Target, the bacterial toxin RelE: MHIIKPRTIREYERQHPDARASLEDWLIKVKAAKWDDISDVRQTFNRADPVVLQDGETVTVFNISGNKYRLITTVRYRKKKVFILMLLTHAEYSKETWKDQLCKPR

Starting binder, a 91-residue minibinder: SEEEEREEFIKDLLEYFFFRLGRDDDEALMNKFFEAAKKVFKKYKDKAKEIQQNPIKLNNLMMKERGGLPSSVSEEEIEKRLEKAIKKLLQ

Predicted starting complex, target first:
Amino acid sequence: MHIIKPRTIREYERQHPDARASLEDWLIKVKAAKWDDISDVRQTFNRADPVVLQDGETVTVFNISGNKYRLITTVRYRKKKVFILMLLTHAEYSKETWKDQLCKPR
Amino acid sequence: SEEEEREEFIKDLLEYFFFRLGRDDDEALMNKFFEAAKKVFKKYKDKAKEIQQNPIKLNNLMMKERGGLPSSVSEEEIEKRLEKAIKKLLQ
Repeated sequence: MHIIKPRTIREYERQHPDARASLEDWLIKVKAAKWDDISDVRQTFNRADPVVLQDGETVTVFNISGNKYRLITTVRYRKKKVFILMLLTHAEYSKETWKDQLCKPR
Repeated sequence: SEEEEREEFIKDLLEYFFFRLGRDDDEALMNKFFEAAKKVFKKYKDKAKEIQQNPIKLNNLMMKERGGLPSSVSEEEIEKRLEKAIKKLLQ
């Protein structure tokens, strides 16, 4: 897959040094992968979670460093692109305020 | 270089923006936005760190300020809308 904003991963690694190894592993596996659907994503990362937002768009959520972090992405299967949107702590993810930030403004 | 970093940021910003518009195959409009964004972001180069640290917020402001986007929309009009979004981000 082609990753949009790999520089954001390096910024997250600086902010969260304990996530560095897991984020680097994520990058390697995603760059090597060819995903056609969520089933393919789950063969690479079995805990990947498709979440449908109120605007009808689906984001794909990955676990980073076990349960400590959630990486929020949008996967464009047809174009083989992955957009990196947010890295959240478990607490931030559970508050669900990130969903409002990612819904398209009217 | 600083210019290369700015252009890479603009490319990624516009890829996500055009995906959200449902117009990521409109190369002519994307190119018009890219040229407009280069001029506006160069004007705000001293604020580059502040602008680049919250790309989702900037993208949302760009969506709010997008207006009508006919094929005839001028590059100058796009510049005005982009600048308005940046000013709101920085306030």

The site combines hydrophobic strand residues of RelE (I4, F83, L85), basic side chains (R76, K79, K81) and a C-terminal stretch from Q101 to P105. The binder meets it with helices 1 and 3 and a loop. All structures here are computer models, and effects on binding are predicted by scoring them, not measured. Each design makes substitutions in the parent sequence, the best binder so far.

## Design 1: Helices 1 and 3

E15->R and F19->E in helix 1 accompany I56->L in helix 3. E15 forms a salt bridge with target K81, F19 rests on target T74, R76 and F83, and I56 on target L85 and L102. Predicted affinity falls steeply. No reliable binding arrangement emerges. Repulsion between R15 and target K81 may contribute, but the three effects cannot be separated.

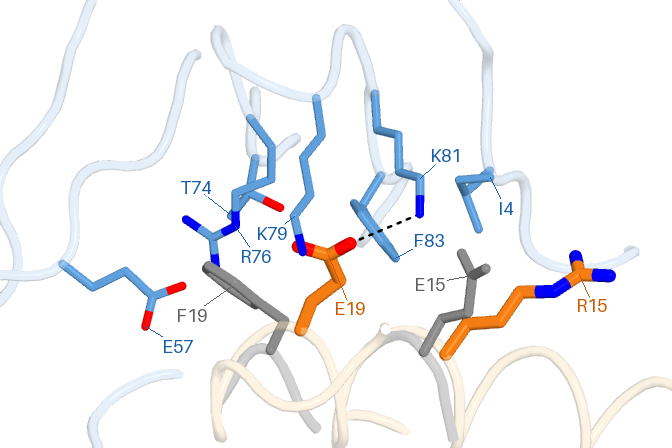
F19->E and E15->R near target R76, K81 and F83, with old side chains gray, new ones orange and target residues blue. In every panel, a dashed line is a polar contact in that particular model; the discussion ignores those that don't recur across predictions.

## Design 2: Position 52

Q52->L replaces a helix 3 glutamine that has no lasting contact with RelE. The design is far inferior by the score. It cannot be placed on the target with confidence, a result the contacts leave unexplained.

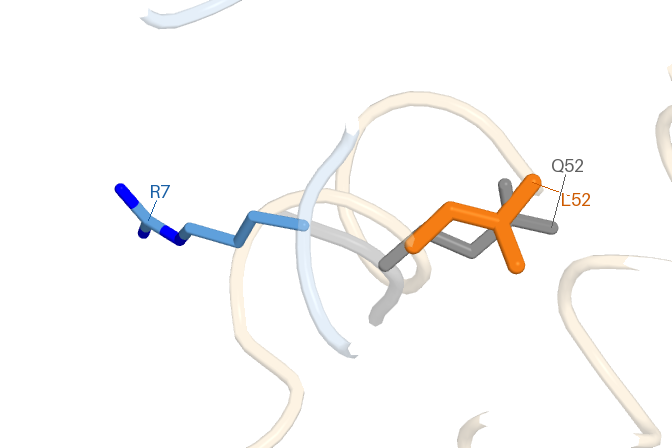
Q52->L beside target R7.

## Design 3: Position 20

R20->V removes a helix 1 arginine that hydrogen-bonds to the target's C103 backbone, lies against target K104 and bonds to it through its own backbone. Predicted affinity falls sharply. The binder's placement becomes uncertain, perhaps because short, nonpolar valine lacks arginine's reach and hydrogen-bond donors.

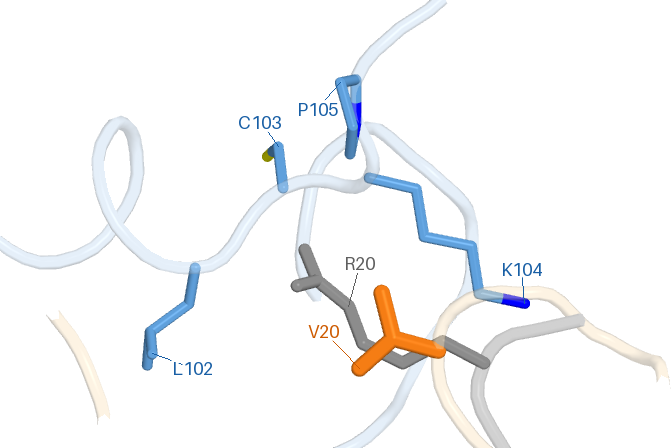
R20->V beside target L102 to P105.

## Design 4: Position 24

D24->E lengthens a loop residue that pairs with target K79. Predicted affinity rises, and E24 enters the parent sequence. Its salt bridge is to target R76, suggesting that the extra methylene brings the charge to a better-placed partner.

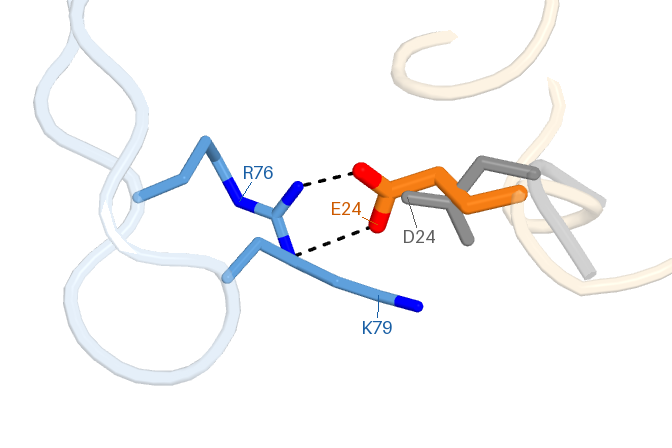
D24->E with target R76 and K79.

## Design 5: Positions 17 and 55

F17->L in helix 1 and P55->W in helix 3 alter residues that make no consistent target contact. This design is superior by the score, and both are retained. L17 stays off the interface, while W55 lies against target P6 and L85. Binder D12, I56 and M63 gain contacts with target P6, M86 and K104, respectively. The broad indole plausibly helps by covering nonpolar surface, though neither substitution is tested alone.

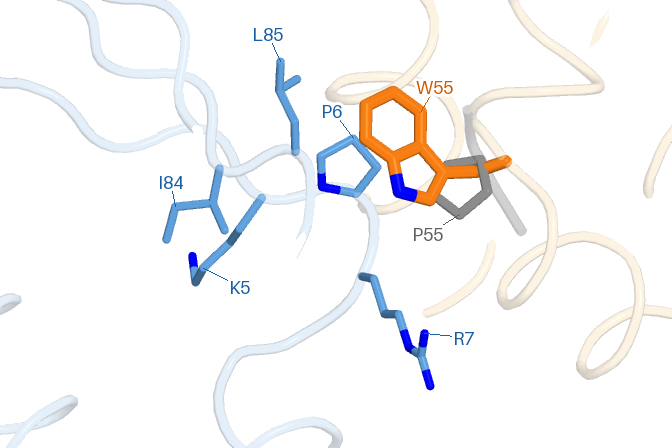
P55->W with target P6, I84 and L85.

## Design 6: Position 20

R20->L replaces the arginine, now hydrogen-bonded to the target's L102 backbone and to target K104. The result is far inferior by the score. Leucine only grazes K104, and binder M63 loses its contact there. As with valine, a hydrocarbon side chain seems a poor replacement for a long polar one.

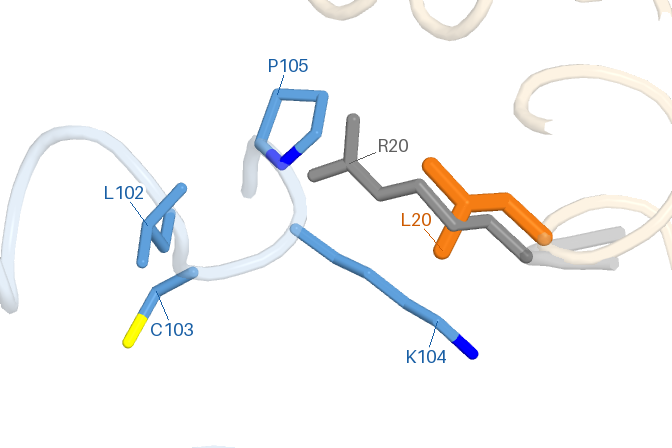
R20->L beside target L102 to P105.

## Design 7: Position 13

L13->N puts an amide at a helix 1 position that just brushes target P6. Predicted affinity is essentially unchanged, and the parent sequence stands. Asparagine brushes P6 too, suggesting a peripheral position. Binder R20 loses its backbone hydrogen bond to target K104 at no evident cost.

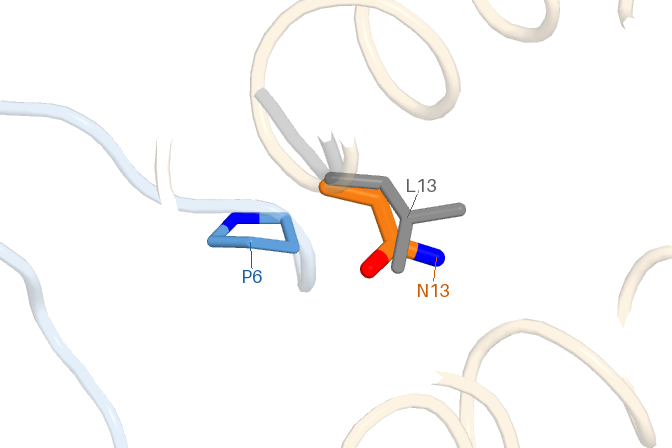
L13->N beside target P6.

## Design 8: Positions 55 and 64

W55->Q and K64->F both fall in helix 3, where W55 covers target P6 and L85 and K64 leans on target P105. A large fall in predicted affinity follows. Q55 merely skims target K5 and T8, and F64 finds no stable partner. Binder F9 and D12 also leave target P6, and E15 leaves target F83. Lost packing is the likely cause, with each substitution's share unknown.

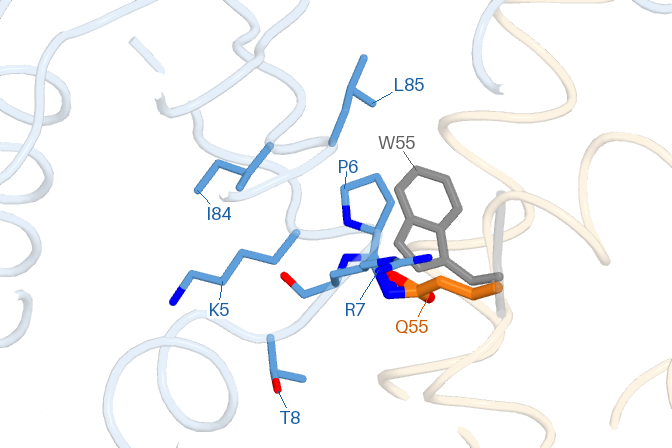
W55->Q with target K5, P6, T8 and L85.

## Design 9: Three helices

L13->F, M30->F and A48->S lie in helices 1, 2 and 3. Only L13 reaches the target, lightly, at P6. Predicted affinity rises, and all three join the parent sequence. F13 touches P6 just as lightly and the others remain off the interface, so contacts do not explain the gain. An effect on the binder's own fold is possible.

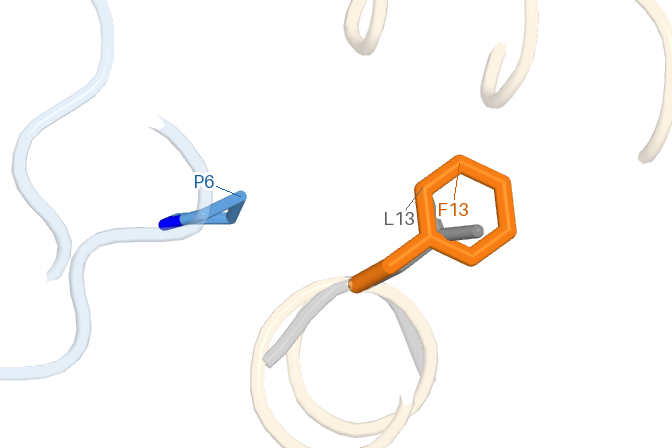
L13->F beside target P6.

## Design 10: Positions 20, 25 and 63

R20->Q comes with D25->Y in the loop and M63->R in helix 3. R20 now only skirts target L102 to P105, D25 pairs with target K79, and M63 rests on target K104 and P105. By the score, the design is greatly inferior. Q20 hydrogen-bonds to target E57, but Y25 and E24 both lack contact with target K79, and R63 only grazes target D55 and L102. One hydrogen bond probably cannot repay the lost salt bridge and packing.

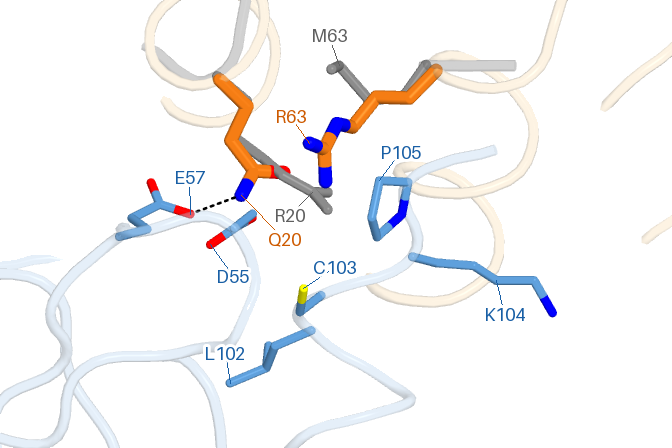
M63->R and R20->Q with target D55, E57 and L102 to P105.

## Design 11: Position 19

F19->K removes the ring lying on target T74, R76 and F83. Predicted affinity holds about level, and F19 is kept. Lysine still lies along R76 and F83 and adds a salt bridge to target E57, while binder E24 loses contact with target K79. Gains and losses may cancel.

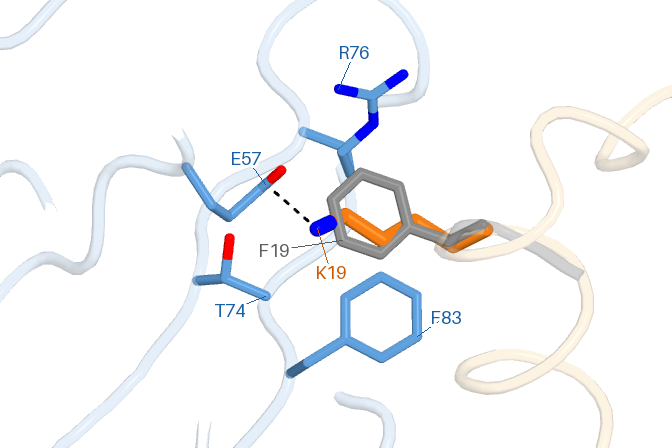
F19->K with target E57, T74, R76 and F83.

## Design 12: Position 12

D12->W enlarges a helix 1 residue that fits against target I4, K5 and P6 and hydrogen-bonds to the K5 backbone. Predicted affinity falls heavily. Tryptophan keeps I4 and K5 but loses P6 and the hydrogen bond. Binder F9 and W55 also lose target P6, and I56 loses target L85. Its bulk appears to displace the interface, a cost that new salt bridges from binder E5 and E8 to target R7 do not offset.

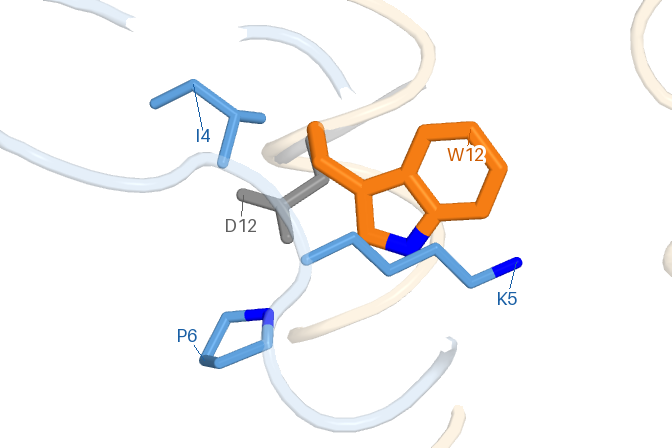
D12->W with target I4, K5 and P6.

## Design 13: Positions 12 and 20

D12->E lengthens the acid bonded to the target's K5 backbone, and R20->Y replaces the arginine skirting target L102 to P105. The pair is far inferior by the score. E12 retains target I4 and K5, but neither P6 nor the hydrogen bond. Y20 settles against target K104, which binder M63 loses. Length may matter at position 12, although the loss of R20 could account for the result.

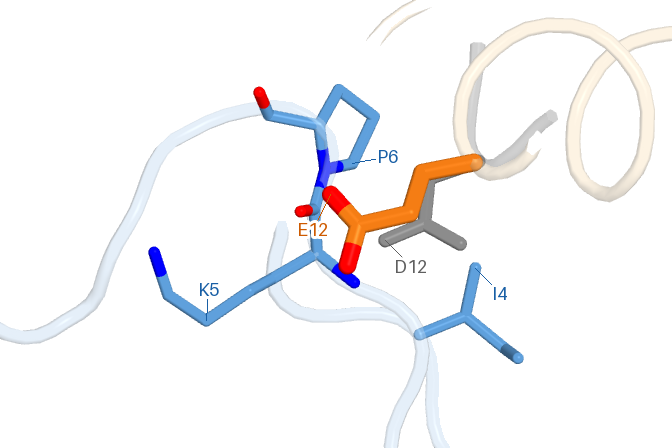
D12->E with target I4, K5 and P6.

## Design 14: Position 19

F19->E, now alone, replaces the ring on target T74, R76 and F83 with an acid. Predicted affinity scarcely moves, leaving the parent sequence in place. E19 keeps contact with R76 and F83 and forms a salt bridge to R76. Binder E24 loses its own bridge there, and E15 loses target F83. One ion pair seems simply to replace another.

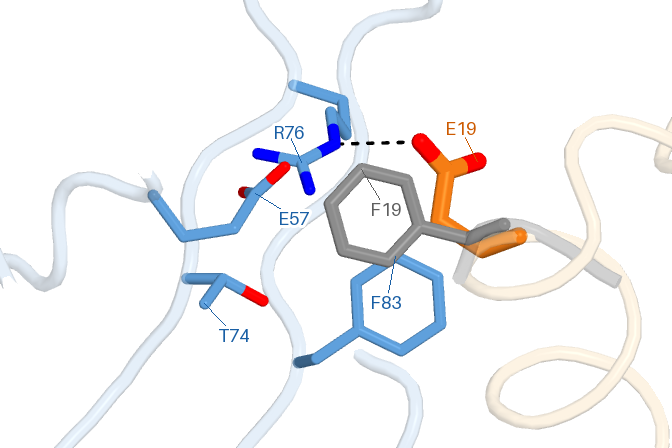
F19->E with target T74, R76 and F83.

## Design 15: Positions 19 and 20

F19->R changes the same ring, and R20->D reverses the charge beside target L102 to P105. Predicted affinity falls a long way. R19 hydrogen-bonds to target T74 but brings positive charge close to target R76, while D20 pairs with target K104. Binder E15 loses target F83, and I56 loses target L85 and M86. Repulsion, lost packing and the removal of R20 may all contribute.

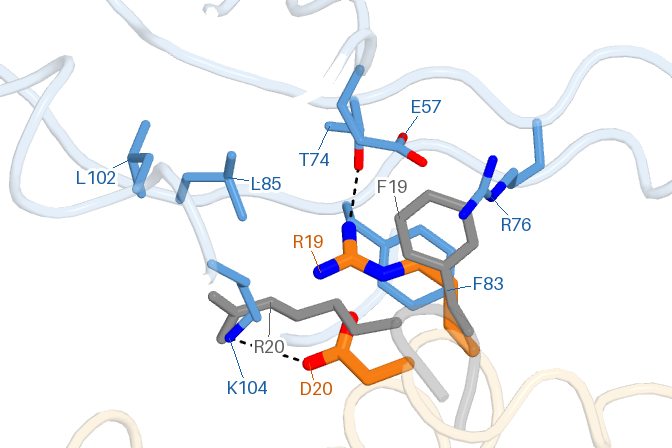
F19->R and R20->D with target T74, R76, F83 and K104.

## Design 16: Positions 13, 24 and 52

F13->V and Q52->G change residues that lightly touch target P6 and R7, respectively. E24->Q neutralizes the acid that pairs with target R76 and rests on target K79. The design is much inferior by the score. V13 sits against P6 and G52 still brushes R7, while Q24 contacts R76 without a salt bridge. The lost charge is one plausible cause, and glycine's tendency to loosen helices is another.

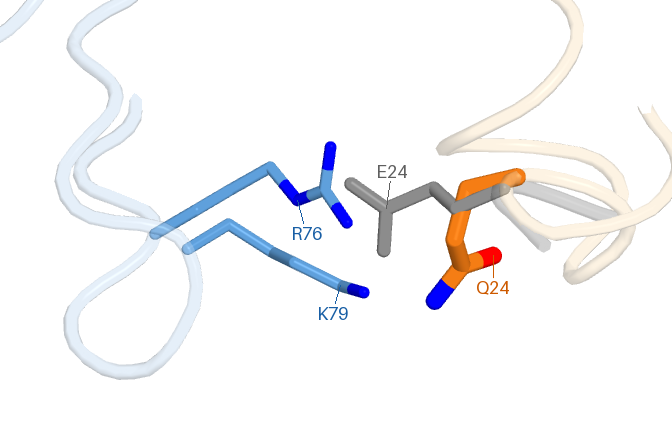
E24->Q with target R76 and K79.

## What RelE asks of a binder

Design 9 is the best overall and far superior to the start by the score. It carries L13->F, F17->L, D24->E, M30->F, A48->S and P55->W.

Final sequence: SEEEEREEFIKDFLEYLFFRLGREDDEALFNKFFEAAKKVFKKYKDKSKEIQQNWIKLNNLMMKERGGLPSSVSEEEIEKRLEKAIKKLLQ

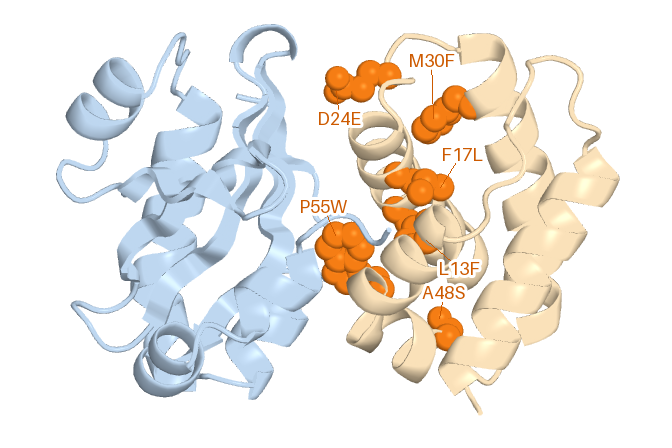
The final complex, with RelE pale blue, the binder pale orange and side chains that differ from the start as orange spheres.

The predictions favor a nonpolar center, with binder F9, Y16, W55 and I56 covering target P6, F83, L85, M86 and L102, and M63 and K64 resting on target P105. Around it they favor acids: E15, E24 and D25 opposite target K81, R76 and K79, and a compact aspartate at 12 bonded to the target's K5 backbone. Position 19 accepts phenylalanine, lysine or glutamate, each able to lie along target R76 and F83.

The predictions argue against bulk at position 12 and leucine at 52. They also favor keeping R20, despite its light final contacts, since every design lacking it is far inferior by the score. Removing the loop acids or the helix 3 packing residues looks costly too, though that evidence comes only from combined substitutions.